An antibody Fv modelled against ribosomal protein uL23

The binder covers a mixed surface of helix, strand and loop, where exposed aromatic and aliphatic side chains lie among charged ones and the target's chain ends in a hydrophobic tail. The target is large ribosomal subunit protein uL23 from a Candidatus Aenigmatarchaeota archaeon. All structures and binding outcomes here are computer predictions based on a model's assessment of the interface, not measurements.

Target sequence: MAEAVKREKSAAKKVTKAASDKKKSSLPPLTNPWTILQYPHLTEKSIGLVESKNTLVFVVDPRMNKKQVKWAVEHAFSVRVTNVNVLNDRKNRKRAFVTLAKENNALDIATRLGMI

Starting Fv: VH: EVQLQQSGPELVQPGASVKISCKTSGYTFTKYTMHWVKQSHGKSLEWIGGILPKYDKTSYKQSFKDKATLTVDKSSSTAYMELNSLTSEDSAVYYCATKNFGYWGQGTLVTVSA VL: DILLTQSPAILSVSPGERVSFSCRASQSVHPLLHWFQQRINGSPRLLIEYIKLLVSGIPSRFSGSGSGTDFTLTINSVESEDIADYYCQQSFSYPHTFGSGTKLEIK

Binder residues carry H: for the heavy chain or L: for the light chain, and target residues have no prefix. Numbering is sequential along each chain rather than by an antibody scheme. Initially, the light chain lies against Trp34, Tyr39, Pro40, Leu42, Arg112 and Leu113, while the heavy chain meets Glu44, Glu51, Leu107, Asp108, Gly114 and Ile116. Each variant is made from and compared with the baseline, the best design so far.

1. Changing H:lysine 57 to asparagine and L:leucine 53 to valine greatly reduces predicted binding. In the baseline, H:Lys57 in CDR-H2 forms a salt bridge with Asp108, and L:Leu53 in CDR-L2 rests on Tyr39. The variant cannot be placed reliably on the target, so the lost charge and the shorter hydrophobic side chain are only possible causes. The starting design remains the baseline.

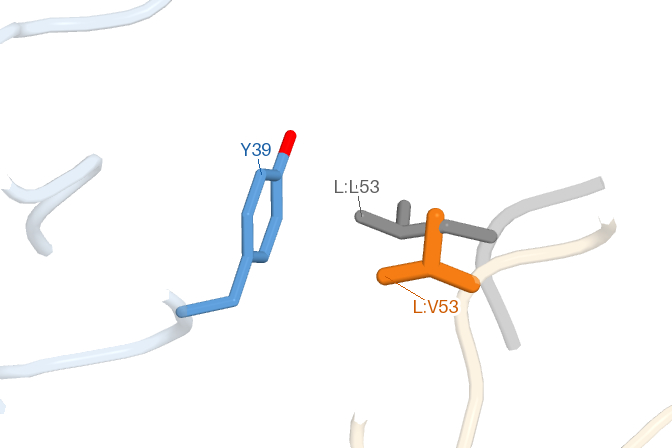
L:leucine 53 to valine beside Tyr39, with the old side chain gray, the new one orange and the target blue. In every panel, a dashed line is a polar contact in that particular model; some don't hold up in repeat predictions, and the text doesn't count them.

2. With H:lysine 99 to histidine and L:proline 31 to methionine, the modelled interaction gets stronger. In CDR-H3, H:Lys99 has no consistent partner, whereas histidine lies against Met115 and Ile116. In CDR-L1, methionine keeps proline's contact with Trp34 and extends to Gln38 and Tyr39. L:His96 also gains a hydrogen bond to the Arg112 backbone. Either replacement may help by covering more surface, and both enter the baseline.

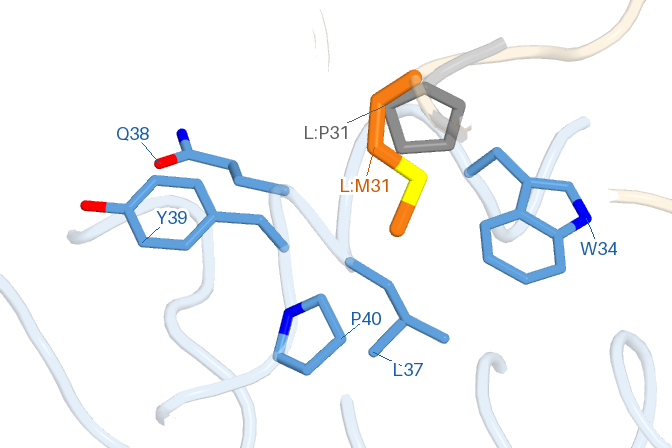
L:proline 31 to methionine, with Trp34, Leu37, Gln38, Tyr39 and Pro40.

3. The replacement of L:tyrosine 50 to leucine weakens the modelled interaction. This CDR-L2 position still meets Tyr39 and Pro40 on a target strand, and contacts with Glu51 and Arg112 appear elsewhere, so the contacts alone do not explain the loss. A flat aromatic ring may fit the tyrosine and proline rings better than a branched side chain does. The tyrosine stays.

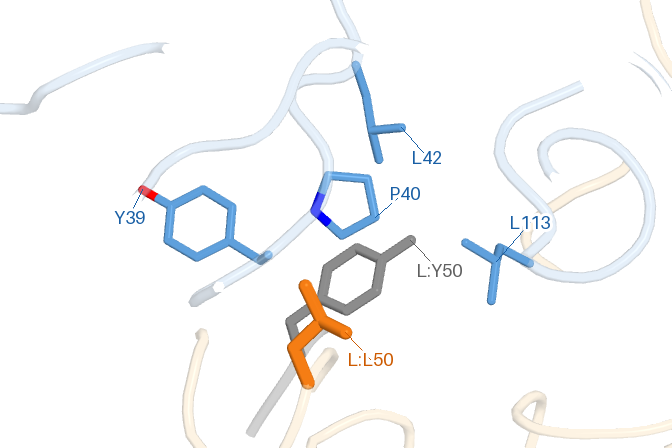
L:tyrosine 50 to leucine, near Tyr39, Pro40, Leu42 and Leu113.

4. Changing L:serine 91 to alanine leaves predicted binding essentially unchanged. Both small side chains in CDR-L3 only graze Arg112 and Leu113, and L:Met31 loses its contact with Gln38 at no evident cost. The serine hydroxyl appears to contribute little here, and the baseline is kept.

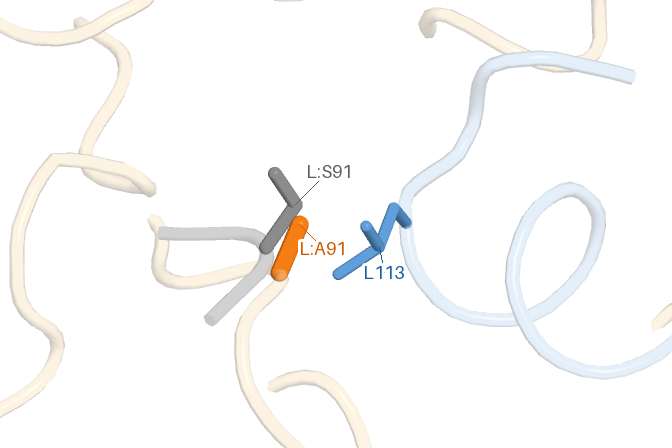
L:serine 91 to alanine, next to Leu113.

5. Combining H:asparagine 100 to aspartate with L:tyrosine 50 to lysine reduces predicted binding. The aspartate in CDR-H3 loses asparagine's marginal contact with Gly114, while the lysine leaves Tyr39 and Pro40 and merely brushes Leu42. Heavy-chain packing against Ile47, Glu51 and Met115 also goes. Either new charge may be poorly accommodated without a partner, but their effects cannot be separated. Neither is retained.

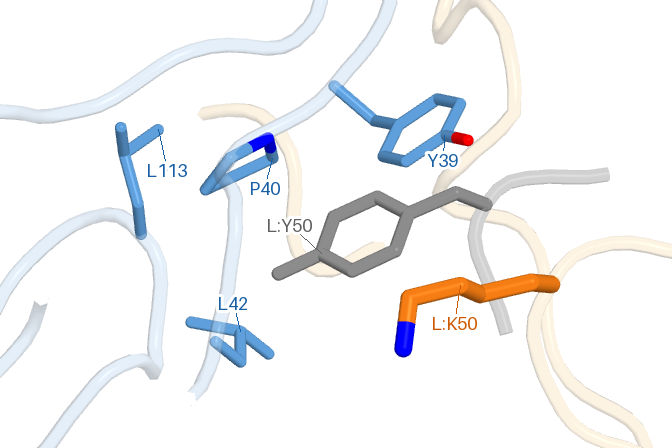
L:tyrosine 50 to lysine, with Tyr39, Pro40, Leu42 and Leu113.

6. When H:lysine 57 to leucine accompanies L:tyrosine 94 to asparagine, the modelled interaction gets much weaker. Leucine cannot form the salt bridge with Asp108 and only skims Thr111. In CDR-L3, asparagine gives up the tyrosine's packing against Arg112, and L:His96 loses its hydrogen bond to that residue's backbone. As in variant 1, a large drop coincides with removal of H:Lys57, which suggests that its charge matters without isolating it. The baseline stands.

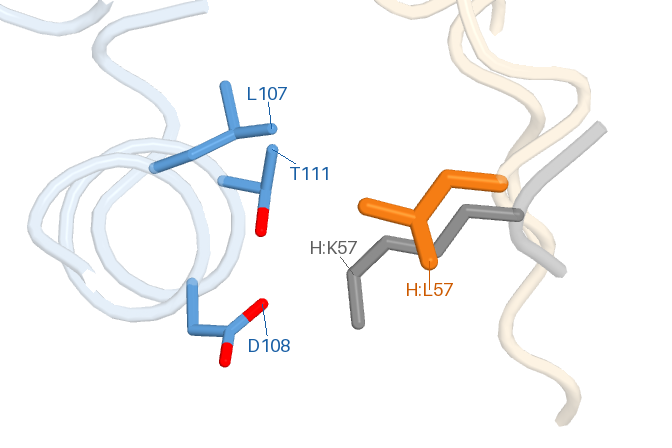
H:lysine 57 to leucine, alongside Leu107, Asp108 and Thr111.

7. The pair L:tyrosine 50 to valine and L:tyrosine 94 to tryptophan lowers predicted binding. Valine reaches Tyr39 but no longer Pro40, while tryptophan holds Arg112 and adds Thr111. Given variant 3, reduced coverage of the strand is a plausible cause, although the tryptophan's own effect is unknown. Both replacements are dropped.

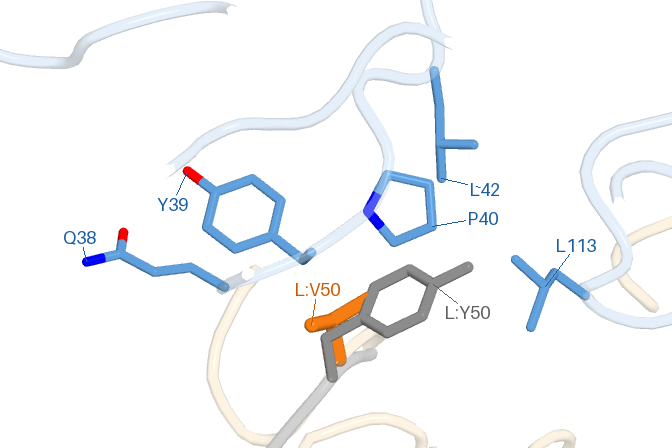
L:tyrosine 50 to valine, with Gln38, Tyr39, Pro40, Leu42 and Leu113.

8. With H:leucine 52 to methionine and L:tyrosine 50 to isoleucine, predicted binding falls sharply. The methionine in CDR-H2 keeps Leu107 and also reaches Thr111, but H:Lys54 stops packing against Glu51. Isoleucine, like valine, retains Tyr39 and loses Pro40. The missing ring probably contributes, and the methionine may also disturb its loop. The baseline is unaltered.

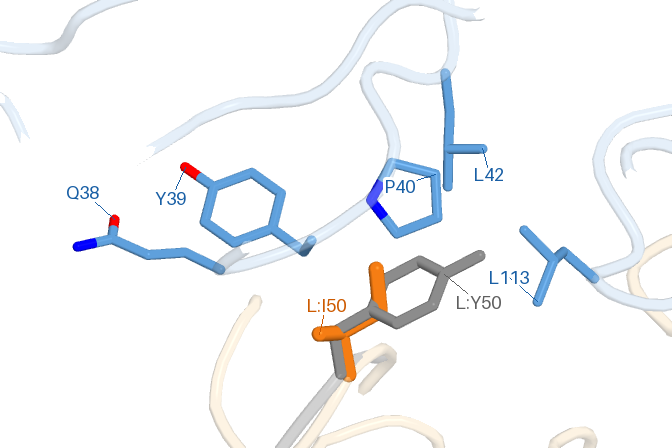
L:tyrosine 50 to isoleucine, near Gln38, Tyr39, Pro40, Leu42 and Leu113.

9. Changing H:threonine 33 to methionine together with L:tyrosine 50 to isoleucine makes the modelled interaction far weaker. The CDR-H1 position trades a hydrogen bond to the Ile116 backbone for contact with Thr111. Its neighbour H:Tyr32 loses Glu44 and Ile47, and H:Lys54 loses its packing against Glu51, suggesting that the longer side chain shifts the heavy chain. Isoleucine again misses Pro40, although L:Leu32 now touches it. Neither replacement is carried forward.

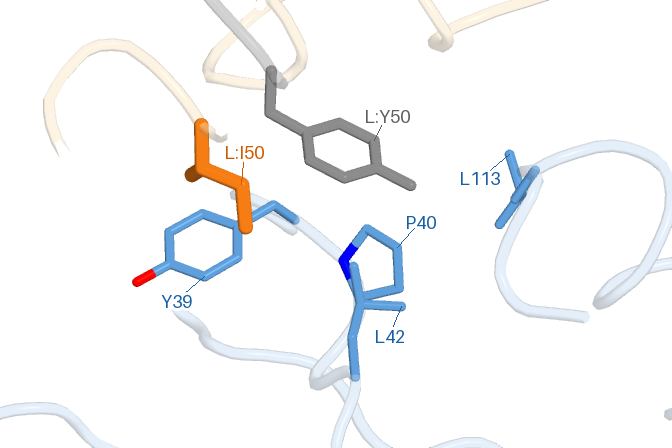
L:tyrosine 50 to isoleucine, beside Tyr39, Pro40, Leu42 and Leu113.

10. On its own, H:tyrosine 32 to aspartate reduces predicted binding. The CDR-H1 tyrosine hydrogen-bonds to Glu44 and lies against Ile47 and Ile116, whereas aspartate keeps only a faint contact with Ile116. Packing between H:Lys54 and Glu51 is also lost. A short, negative side chain probably suits neither the isoleucines nor the nearby glutamate. The baseline keeps its tyrosine.

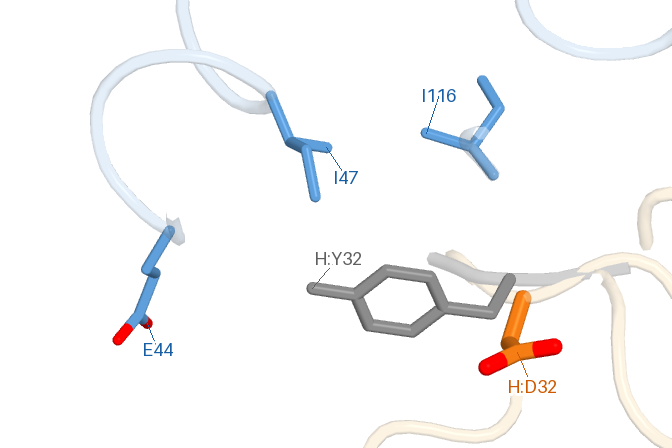
H:tyrosine 32 to aspartate, with Glu44, Ile47 and Ile116.

11. Together, H:tyrosine 55 to phenylalanine and H:asparagine 100 to arginine improve predicted binding. In CDR-H2, phenylalanine gives up a hydrogen bond to Glu51 but stays on Leu107. Where asparagine hardly reaches Gly114, the long arginine lies against Leu42 and Met115, plausibly using its aliphatic stem. H:Lys57 gains packing against Asp108 and Thr111, and L:Ser91 gains a hydrogen bond to the Leu113 backbone, while H:His99 leaves Met115 and Ile116. The credit cannot be divided, and both replacements join the baseline.

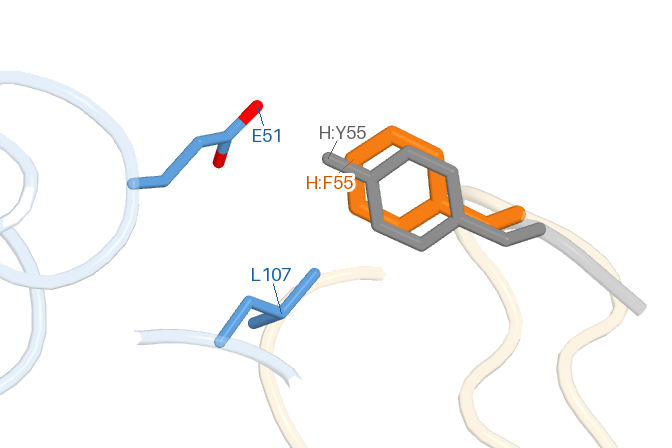
H:tyrosine 55 to phenylalanine, near Glu51 and Leu107.

12. Changing L:leucine 32 to phenylalanine strengthens the modelled interaction. The CDR-L1 leucine only just reaches Leu113, whereas the ring sits against both Leu113 and Trp34. L:Met31 gains Leu37, although L:Tyr94 loses a hydrogen bond to the Thr111 backbone. The larger aromatic side chain appears to fill a hydrophobic gap between target helices, and this variant becomes the baseline.

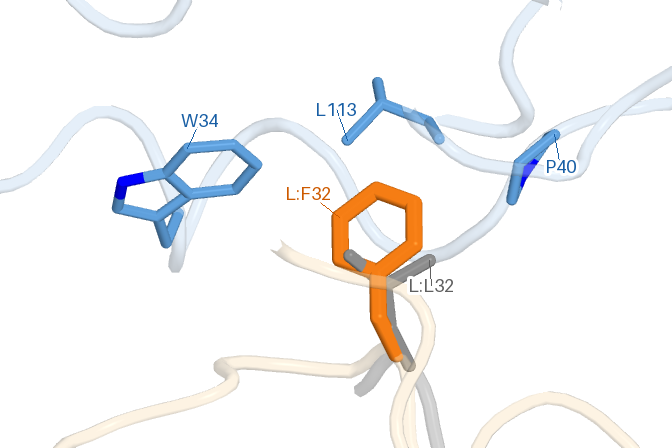
L:leucine 32 to phenylalanine, with Trp34, Pro40 and Leu113.

13. After L:phenylalanine 32 to tryptophan, predicted binding is about the same. The indole keeps Trp34 and Leu113 and adds Pro40, Phe58 and Met115. These extra contacts bring no clear benefit, perhaps because phenylalanine already supplies the useful packing. Phenylalanine is retained.

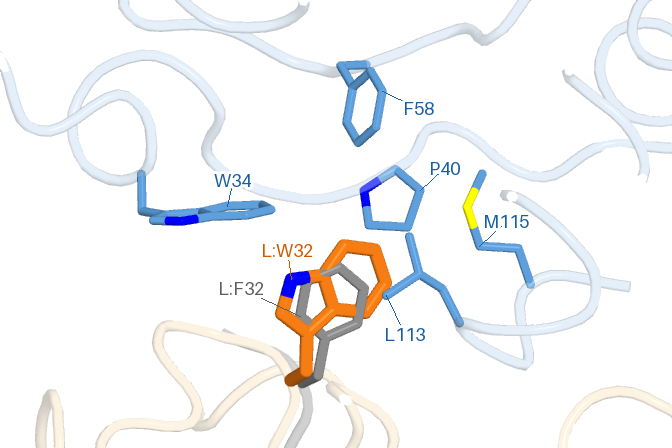
L:phenylalanine 32 to tryptophan, among Trp34, Pro40, Phe58, Leu113 and Met115.

14. With H:lysine 54 to arginine, the modelled interaction holds steady. Both CDR-H2 side chains lie against Glu51 and form a salt bridge with it, so either long, positive residue seems adequate. The baseline keeps lysine.

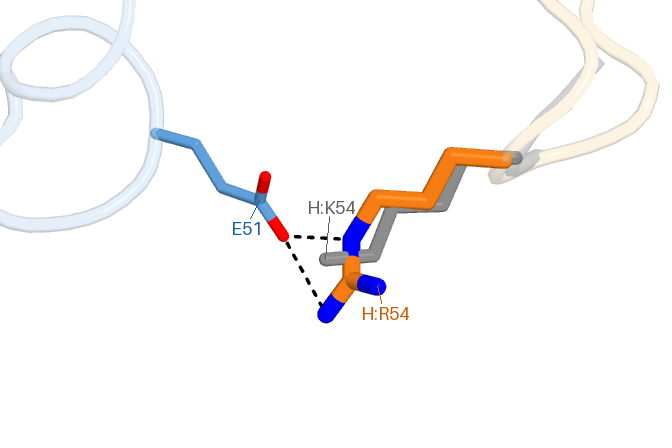
H:lysine 54 to arginine, next to Glu51.

15. Made alone, L:tyrosine 94 to asparagine has no clear effect on predicted binding. Packing against Arg112 dwindles to a glancing contact, so the ring appears dispensable. This points further to the loss of H:Lys57 as the main problem in variant 6, although the baseline has changed since then. The replacement is not adopted.

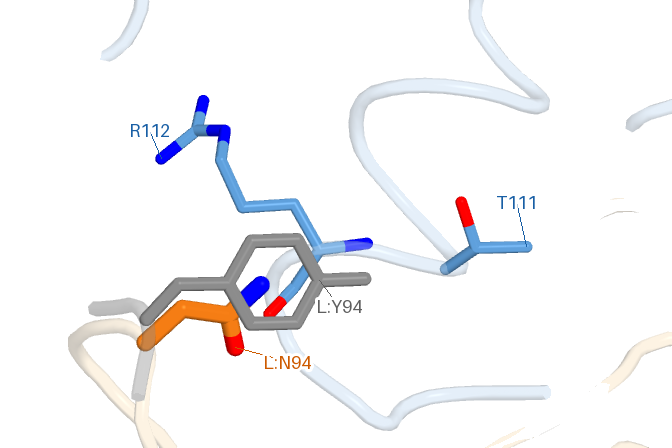
L:tyrosine 94 to asparagine, beside Thr111 and Arg112.

16. Changing H:tyrosine 32 to leucine leaves the modelled interaction about as strong as before. In this baseline the tyrosine only brushes Glu44 and Ile47, while leucine settles against Ile47 and Ile116. Taken with variant 10, this suggests that the site accepts hydrophobic bulk more readily than a short acidic group. Tyrosine remains in place.

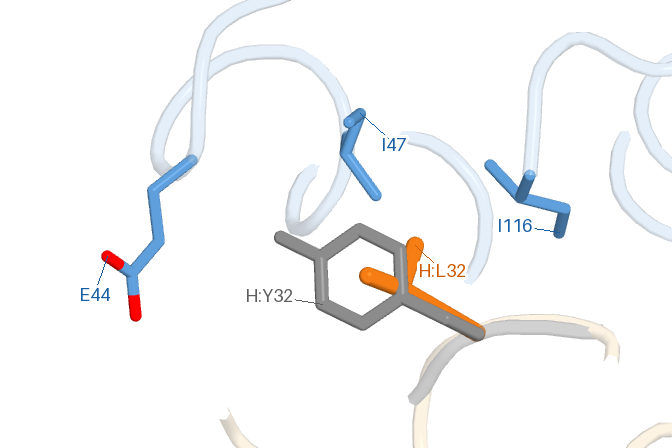
H:tyrosine 32 to leucine, with Glu44, Ile47 and Ile116.

17. With L:histidine 96 to arginine, predicted binding is reduced. The CDR-L3 arginine keeps the hydrogen bond to the Arg112 backbone and adds one to that of Thr111, and H:His99 and L:Tyr94 also gain contacts. However, H:Lys57 loses its packing against Asp108 and Thr111, and H:Arg100 loses Met115. The longer side chain may win its hydrogen bond at the expense of the heavy chain's fit. Histidine is kept.

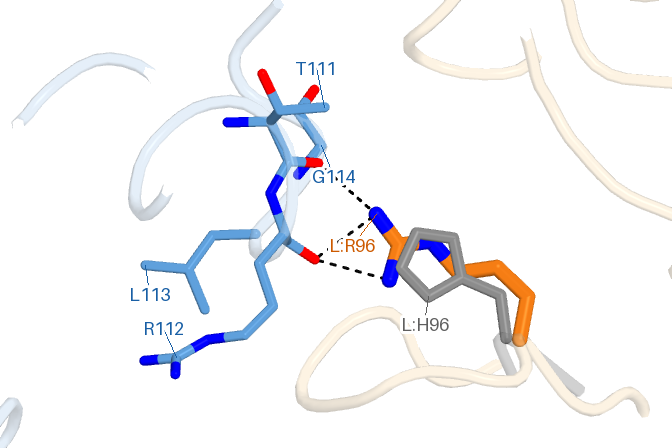
L:histidine 96 to arginine, near Thr111, Arg112, Leu113 and Gly114.

The best design overall is variant 12, whose predicted binding is greatly improved over the start and whose interface is modelled with confidence. It differs from the starting Fv by H:Phe55, H:His99, H:Arg100, L:Met31 and L:Phe32.

Final Fv: VH: EVQLQQSGPELVQPGASVKISCKTSGYTFTKYTMHWVKQSHGKSLEWIGGILPKFDKTSYKQSFKDKATLTVDKSSSTAYMELNSLTSEDSAVYYCATHRFGYWGQGTLVTVSA VL: DILLTQSPAILSVSPGERVSFSCRASQSVHMFLHWFQQRINGSPRLLIEYIKLLVSGIPSRFSGSGSGTDFTLTINSVESEDIADYYCQQSFSYPHTFGSGTKLEIK

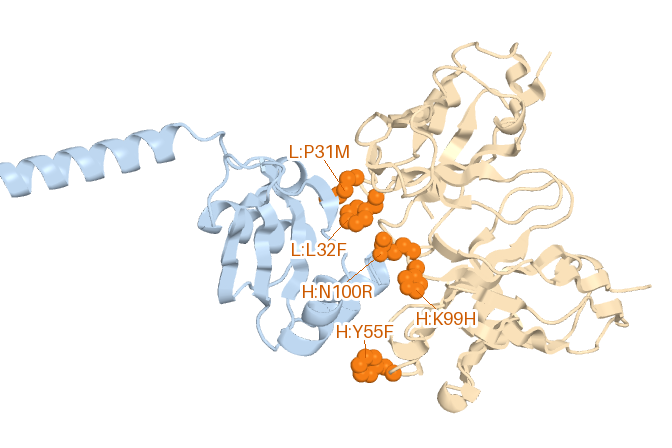
The whole final complex, with the target pale blue, the binder pale orange and the side chains that differ from the start as orange spheres.

Against this target, the predictions favor broad hydrophobic coverage by the light chain. They call for tyrosine at L:50, over Tyr39, Pro40 and Leu42, and an aromatic residue at L:32, against Trp34 and Leu113, where phenylalanine is enough. L:His30 and L:Phe92 also surround Trp34. Long side chains appear useful at L:31, where methionine spans Trp34 to Tyr39, and at H:100, where arginine reaches Leu42 and Met115, although each arrives with a second replacement.

On the acidic helical surfaces, the predictions favor positive partners: lysine at H:57 for Asp108, and lysine or arginine at H:54 for Glu51. H:Leu52 and H:Phe55 cover the adjacent Leu107, while H:Thr33, L:Ser91 and L:His96 hydrogen-bond to the target's C-terminal backbone. Alanine at L:91, asparagine at L:94 and leucine at H:32 are tolerated where tested alone.

The predictions disfavor losing the ring at L:50, placing aspartate at H:32 or arginine at L:96 and, on the evidence of paired replacements, removing the charge at H:57. Added contacts do not by themselves strengthen the modelled interaction, particularly when existing packing is lost to make them.